# Shaping a minibinder for a helical face of YcnE

The surface covered by the binder in this study was almost entirely helical, mixing charged side chains with small nonpolar ones. It belonged to YcnE, a putative monooxygenase from Bacillota.

Target sequence: MIVLIAKSVVPQKNKEAFLQVAEKLVSETRKEAGCIFYDFVKDSNEENVYYFVEKYTDQEAVEAHKNSEHFVTYAPKMRALREDAQLIQCDVLTFE

Starting minibinder, 87 residues: SDFDDPLEPDVVLDIVKSMIDLVEHEPLTQEHKLMLIREALRALRRLRERMRRDGYGGTEEERRNIRMTEELIRYLQELLREVEAEN

Predicted structure:
Amino acid sequence: MIVLIAKSVVPQKNKEAFLQVAEKLVSETRKEAGCIFYDFVKDSNEENVYYFVEKYTDQEAVEAHKNSEHFVTYAPKMRALREDAQLIQCDVLTFE
Amino acid sequence: SDFDDPLEPDVVLDIVKSMIDLVEHEPLTQEHKLMLIREALRALRRLRERMRRDGYGGTEEERRNIRMTEELIRYLQELLREVEAEN
Repeated sequence: MIVLIAKSVVPQKNKEAFLQVAEKLVSETRKEAGCIFYDFVKDSNEENVYYFVEKYTDQEAVEAHKNSEHFVTYAPKMRALREDAQLIQCDVLTFE
Repeated sequence: SDFDDPLEPDVVLDIVKSMIDLVEHEPLTQEHKLMLIREALRALRRLRERMRRDGYGGTEEERRNIRMTEELIRYLQELLREVEAEN
């Protein structure tokens, strides 16, 4: 299982547009067979900071997400609306 | 709801540049490349029509945005032909 944490720093002037795009991306991504969860969240302490917190069954599911029509449609818009970004990919550890 | 609210011209131009960057640098399918190019062209043509209708172009910044809009349309028309020829 794979977790992605995608940070976006969004200028105030672009906030409304970014939230509208994010809402559509969340709605479509949650329909993907390989998506376990996909959450859009705001940093509690940083006004202009948002995250996508995402979990997928495997790397093939991550690639399917990146190649989906909704990702290809909305990712360029989000990129233009944010001033900074960071992506972290994590492998989920198992504990017995 | 879709994007019915008008975005500022410079934001539309930045979105189109991001679409071009994806087409040029990411391992997208031909189908997805074509979709992005066609969406970008549609966005630019709508922007150009809106700018003409609103009397846009009174400042140097506005004139630069008009020139960039036309330049990106020509660039995307060429990119479309190249991607169509890939298979």

Structures and outcomes alike were computed rather than measured, each effect coming from a comparison of predicted interfaces. Every mutant was made from the best design so far, called the parent, and its mutations were discarded unless stated otherwise.

## Mutant 1

The first mutation was T to I at position 29, in a binder loop. The starting design could not be placed reliably on the target, so its contacts were unknown. With isoleucine, predicted recognition continued essentially unaltered, and the placement remained uncertain.

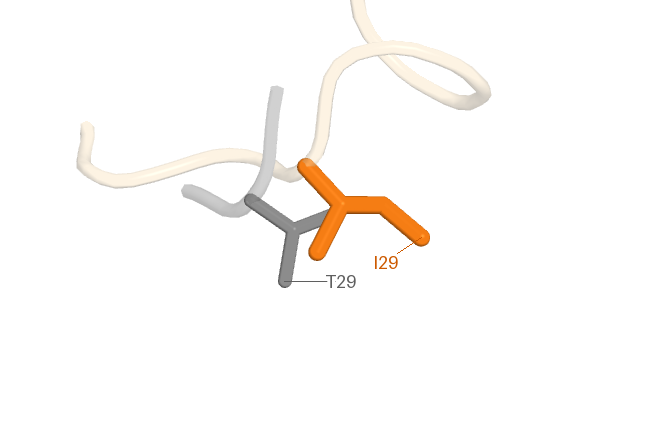
T to I at position 29, with the old side chain gray and the new orange; target residues, blue in close-ups, are too distant to appear here. The close-ups each come from a single predicted structure, whose polar contacts are dashed; the description keeps to bonds found in a majority of the models.

## Mutant 2

V to Y at position 11 and S to M at position 18 altered the binder's first helix, at sites with no known partners. Following these mutations, the design was predicted to bind more weakly. Both added bulk, but neither could be blamed individually.

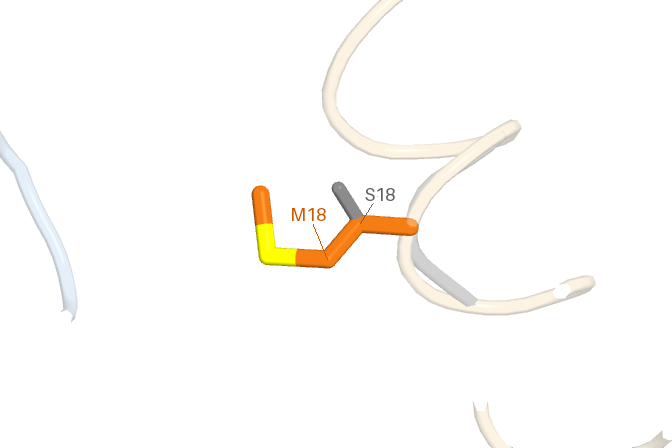
S to M at position 18, with the old binder laid onto the new pose and no target residue near enough to draw.

## Mutant 3

L to F at position 7 replaced a loop leucine whose contacts were undetermined. Given this ring, the binder was expected to bind about as before. How it sat on the target was still unclear.

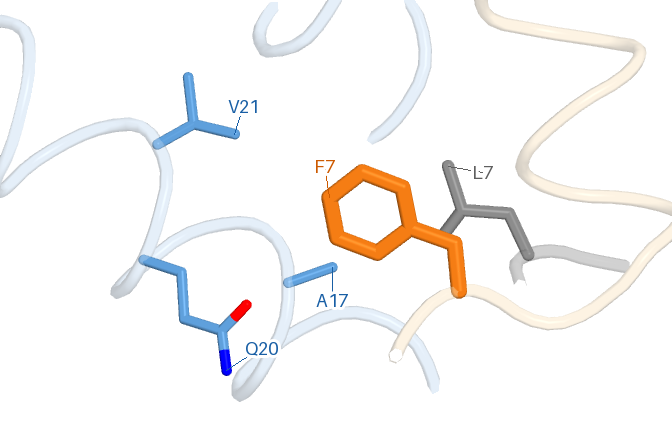
L to F at position 7, with target A17, Q20 and V21.

## Mutant 4

P to S at position 27 removed a loop proline, also without assigned contacts. This variant was little different from the parent in predicted binding. Serine allows a backbone more freedom, but no definite binding mode emerged.

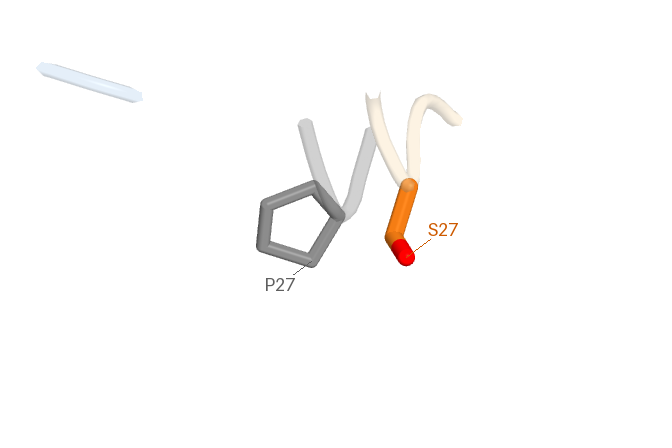
P to S at position 27, with no target residue within drawing range.

## Mutant 5

L to R at position 36 put a charge in the binder's second helix, where the leucine's partners were unresolved. The computed verdict was a probable impairment. Losing a hydrophobic side chain may have mattered, though no dependable contacts supported that inference.

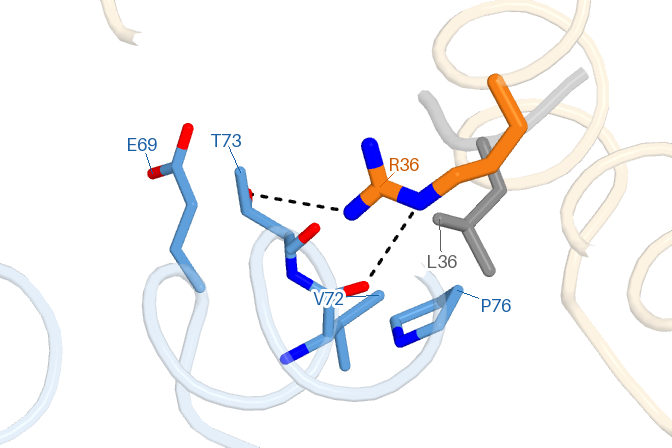
L to R at position 36, with target E69, V72, T73 and P76.

## Mutant 6

I to Q at position 15 exchanged a first-helix residue of uncertain role. Recognition was predicted to deteriorate. The complex remained poorly defined, but a polar amide may have been a poor substitute for isoleucine's nonpolar surface.

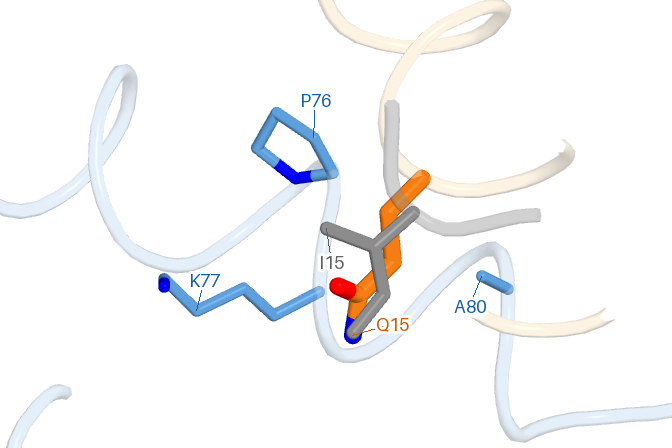
I to Q at position 15, with target P76, K77 and A80.

## Mutant 7

L to M at position 36 changed the second-helix leucine again, its contacts still unknown. Afterward, the modelled binder bound more weakly, with no settled orientation. Since methionine is also hydrophobic, leucine's branched shape may have counted too.

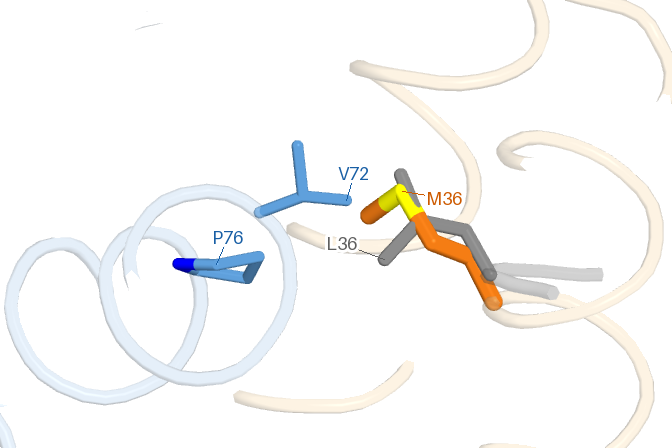
L to M at position 36, with target V72 and P76.

## Mutant 8

D to F at position 14 replaced a first-helix acid that had no established partner. Given phenylalanine, the design was expected to bind worse. The structure was too uncertain to explain why.

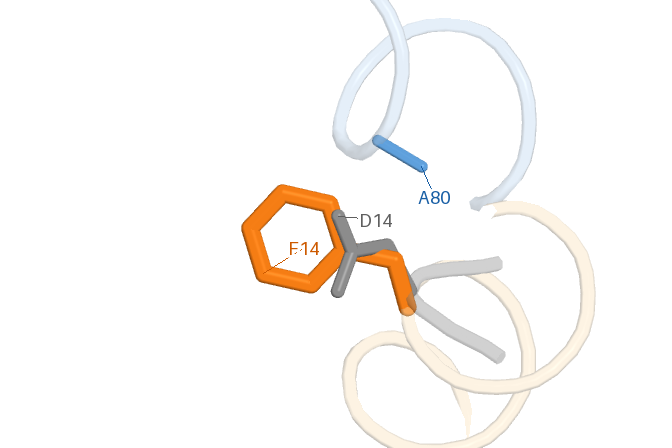
D to F at position 14, with target A80.

## Mutant 9

L to N at position 22 replaced a first-helix leucine with undefined contacts. This variant was predicted to be a far stronger binder and became the parent. It now had a well-defined position on the target, with N22 hydrogen-bonded to target R79. An amide oxygen can accept a hydrogen bond from arginine, as leucine cannot, which plausibly helped locate the helix.

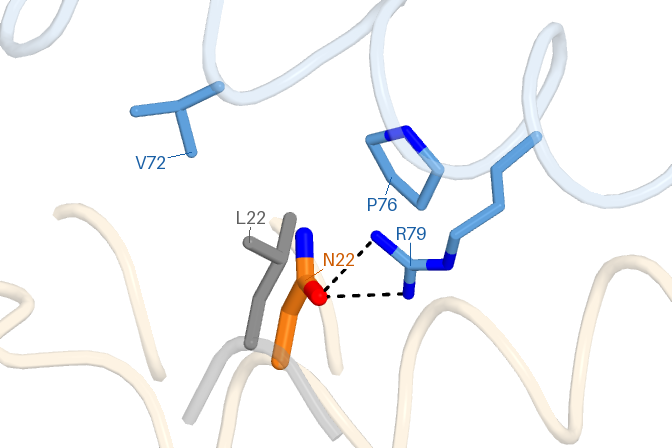
L to N at position 22, with target V72, P76 and R79.

## Mutant 10

M to V at position 19 shortened a first-helix side chain that rested against target P76. The prediction was a severe impairment. The binder could no longer be placed reliably, perhaps because valine lacked methionine's reach and was less suited to a helix.

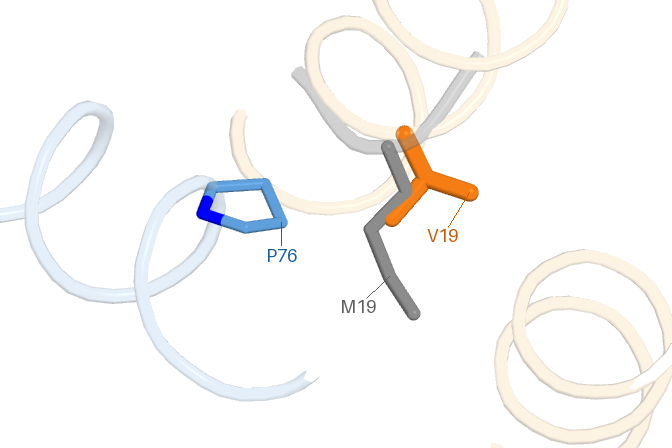
M to V at position 19, laid onto the earlier design's pose, with target P76.

## Mutant 11

N to K at position 22 replaced the amide bonded to target R79. Predicted recognition deteriorated sharply, and the defined binding mode disappeared. Lysine could not accept that hydrogen bond, and its positive charge probably repelled the arginine.

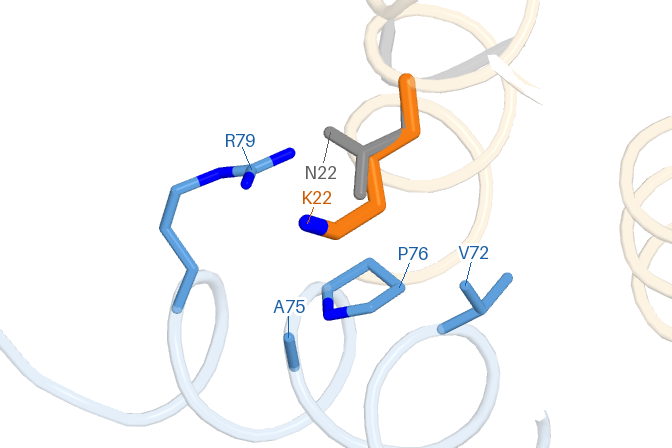
N to K at position 22, laid onto the earlier design's pose, with target V72, A75, P76 and R79.

## Mutant 12

D to E at position 10 accompanied H to Y at position 32. In the binder's first helix, D10 only grazed target K13, while H32 in the second lay against target V72. Following these mutations, modelled binding was far weaker and the new contacts were uncertain. Tyrosine may have been too large beside V72, but its effect was not isolated.

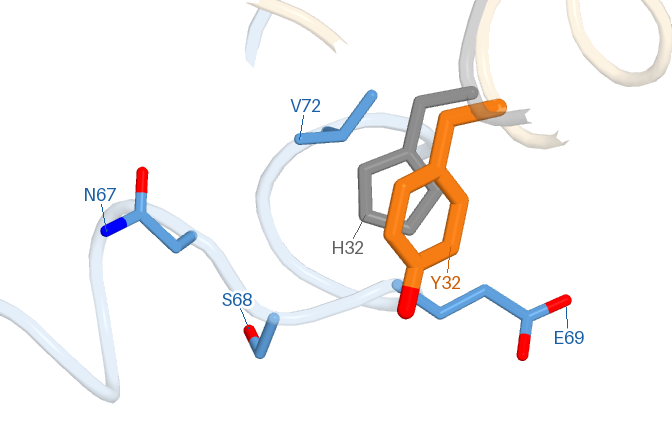
H to Y at position 32, with target N67, S68, E69 and V72.

## Mutant 13

D to P at position 2 came with H to I at position 32. The binder's loop residue D2 made a backbone hydrogen bond to target K24 and a salt bridge to target K77, while H32 touched target V72. Given both mutations, the design was expected to bind far worse, and its orientation became unclear. Proline lacks both a charge and a backbone amide hydrogen, although losing the histidine could equally have been responsible.

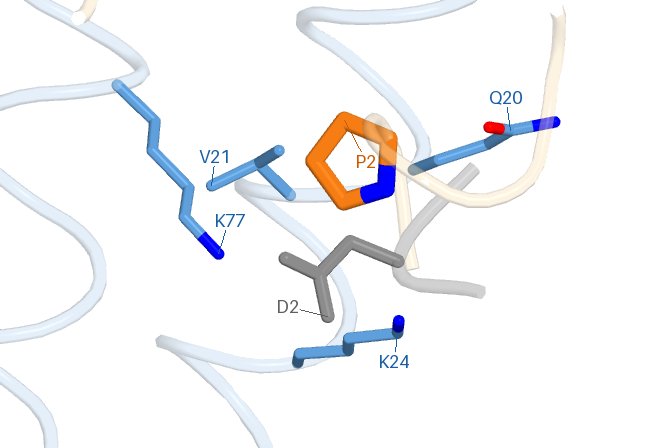
D to P at position 2, with target Q20, V21, K24 and K77.

## Mutant 14

N to F at position 22 was paired with D to N at position 54. Binder N22 bonded to target R79, whereas D54, in the second helix, had no lasting target contact. This variant was a stronger predicted binder and became the parent, keeping both mutations.

F22 nestled against target A75, P76 and R79, while N54 still lacked a steady partner. Binder E26 gained a salt bridge to R79, and binder L36 met P76. In exchange, binder S18 lost its hydrogen bond to R79, and binder M19 its packing against P76. A flat ring can lie against proline and arginine in a way the original leucine could not, which suggested an explanation, though the two mutations were not separated.

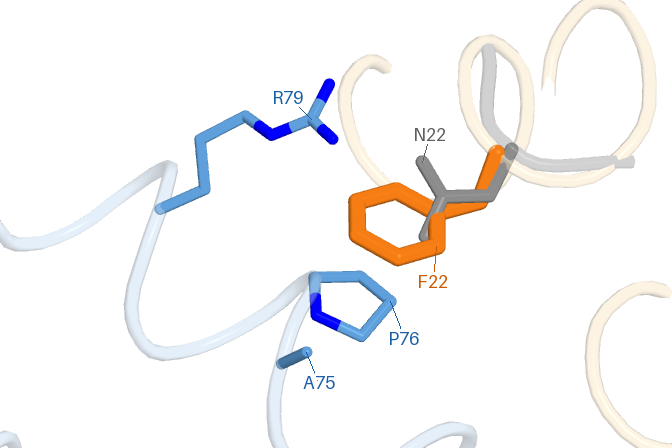
N to F at position 22, with target A75, P76 and R79.

## Mutant 15

T to I at position 29 recurred, at a loop site with no persistent target contact. The computed verdict was a large improvement, and this mutant became the parent.

I29 did not steadily touch the target either. Elsewhere, binder S1 gained a backbone hydrogen bond to target K24, while binder D4 and E31 approached the like charges of target E16 and E69, respectively. These contacts did not explain so large a gain. The same mutation had made little difference in mutant 1, so its value apparently depended on the surrounding sequence.

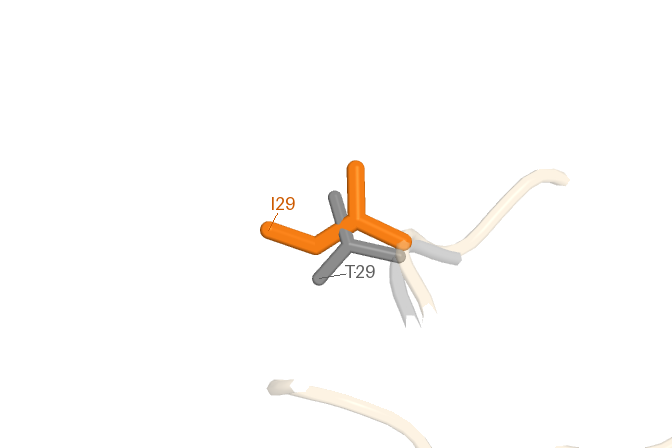
T to I at position 29, with no target residue close enough to show.

## Mutant 16

L to W at position 36 enlarged a side chain seated against target V72 and P76. Recognition was predicted to deteriorate greatly, and no reliable placement remained. Tryptophan was probably too bulky. Together with the arginine and methionine results, this suggested a site fitted closely to leucine.

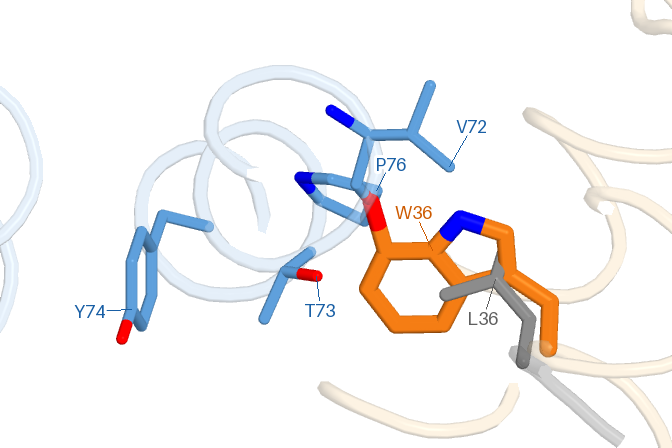
L to W at position 36, with target V72, T73, Y74 and P76.

## Mutant 17

D to F at position 4 was combined with F to Y at position 22. The binder's loop residue D4 touched and hydrogen-bonded to target Q20, near the like charge of target E16, while F22 covered target A75, P76 and R79. Following these mutations, predicted binding was about as strong as before, and the parent was retained.

Y22 kept the same partners, and F4 lay against target K77. Binder I15 and M19 gained packing against target L81 and P76, respectively, but binder S1 and D2 lost their bonds to target K24. New nonpolar contacts may have offset the lost polar ones.

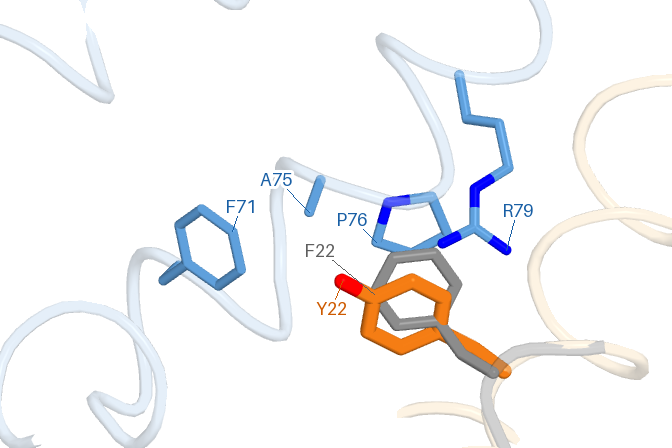
F to Y at position 22, with target F71, A75, P76 and R79.

## What the predictions favored

The best design was mutant 15, with a confidently modelled interface and far better predicted binding than the start. It carried L to F at position 22, T to I at position 29 and D to N at position 54.

Final sequence: SDFDDPLEPDVVLDIVKSMIDFVEHEPLIQEHKLMLIREALRALRRLRERMRRNGYGGTEEERRNIRMTEELIRYLQELLREVEAEN

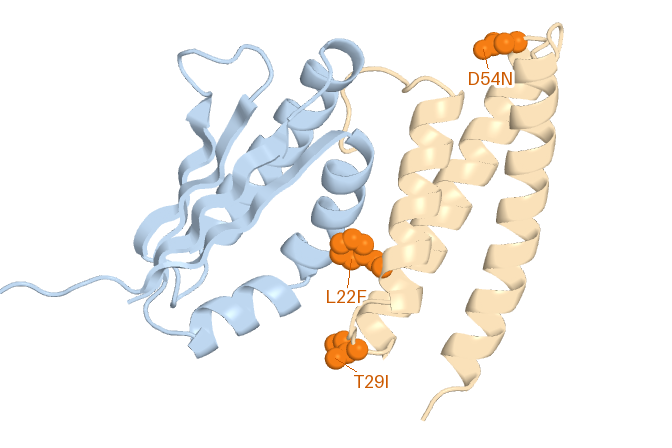
The final complex, with the target pale blue, the binder pale orange and side chains that differ from the start as orange spheres.

The predictions favored nonpolar packing around target V72 and P76. This meant an aromatic ring at binder position 22, against target A75, P76 and R79, and leucine at position 36. Binder I15 and M19 lay along target K77, while binder L28, H32 and M35 surrounded V72. Isoleucine at position 29 helped once F22 and N54 were present, apparently indirectly.

Around this core, the favored design matched the target's basic residues with acids. Binder D21 and E26 paired with target R79, binder D2 with target K24 and K77, and binder E39 with K77.

The predictions argued against lysine or leucine at binder position 22, glutamine at 15, valine at 19, phenylalanine at 14, and every replacement tried for L36. Changes at positions 2, 10, 11, 18 and 32 also called for caution, although they were tested only in pairs.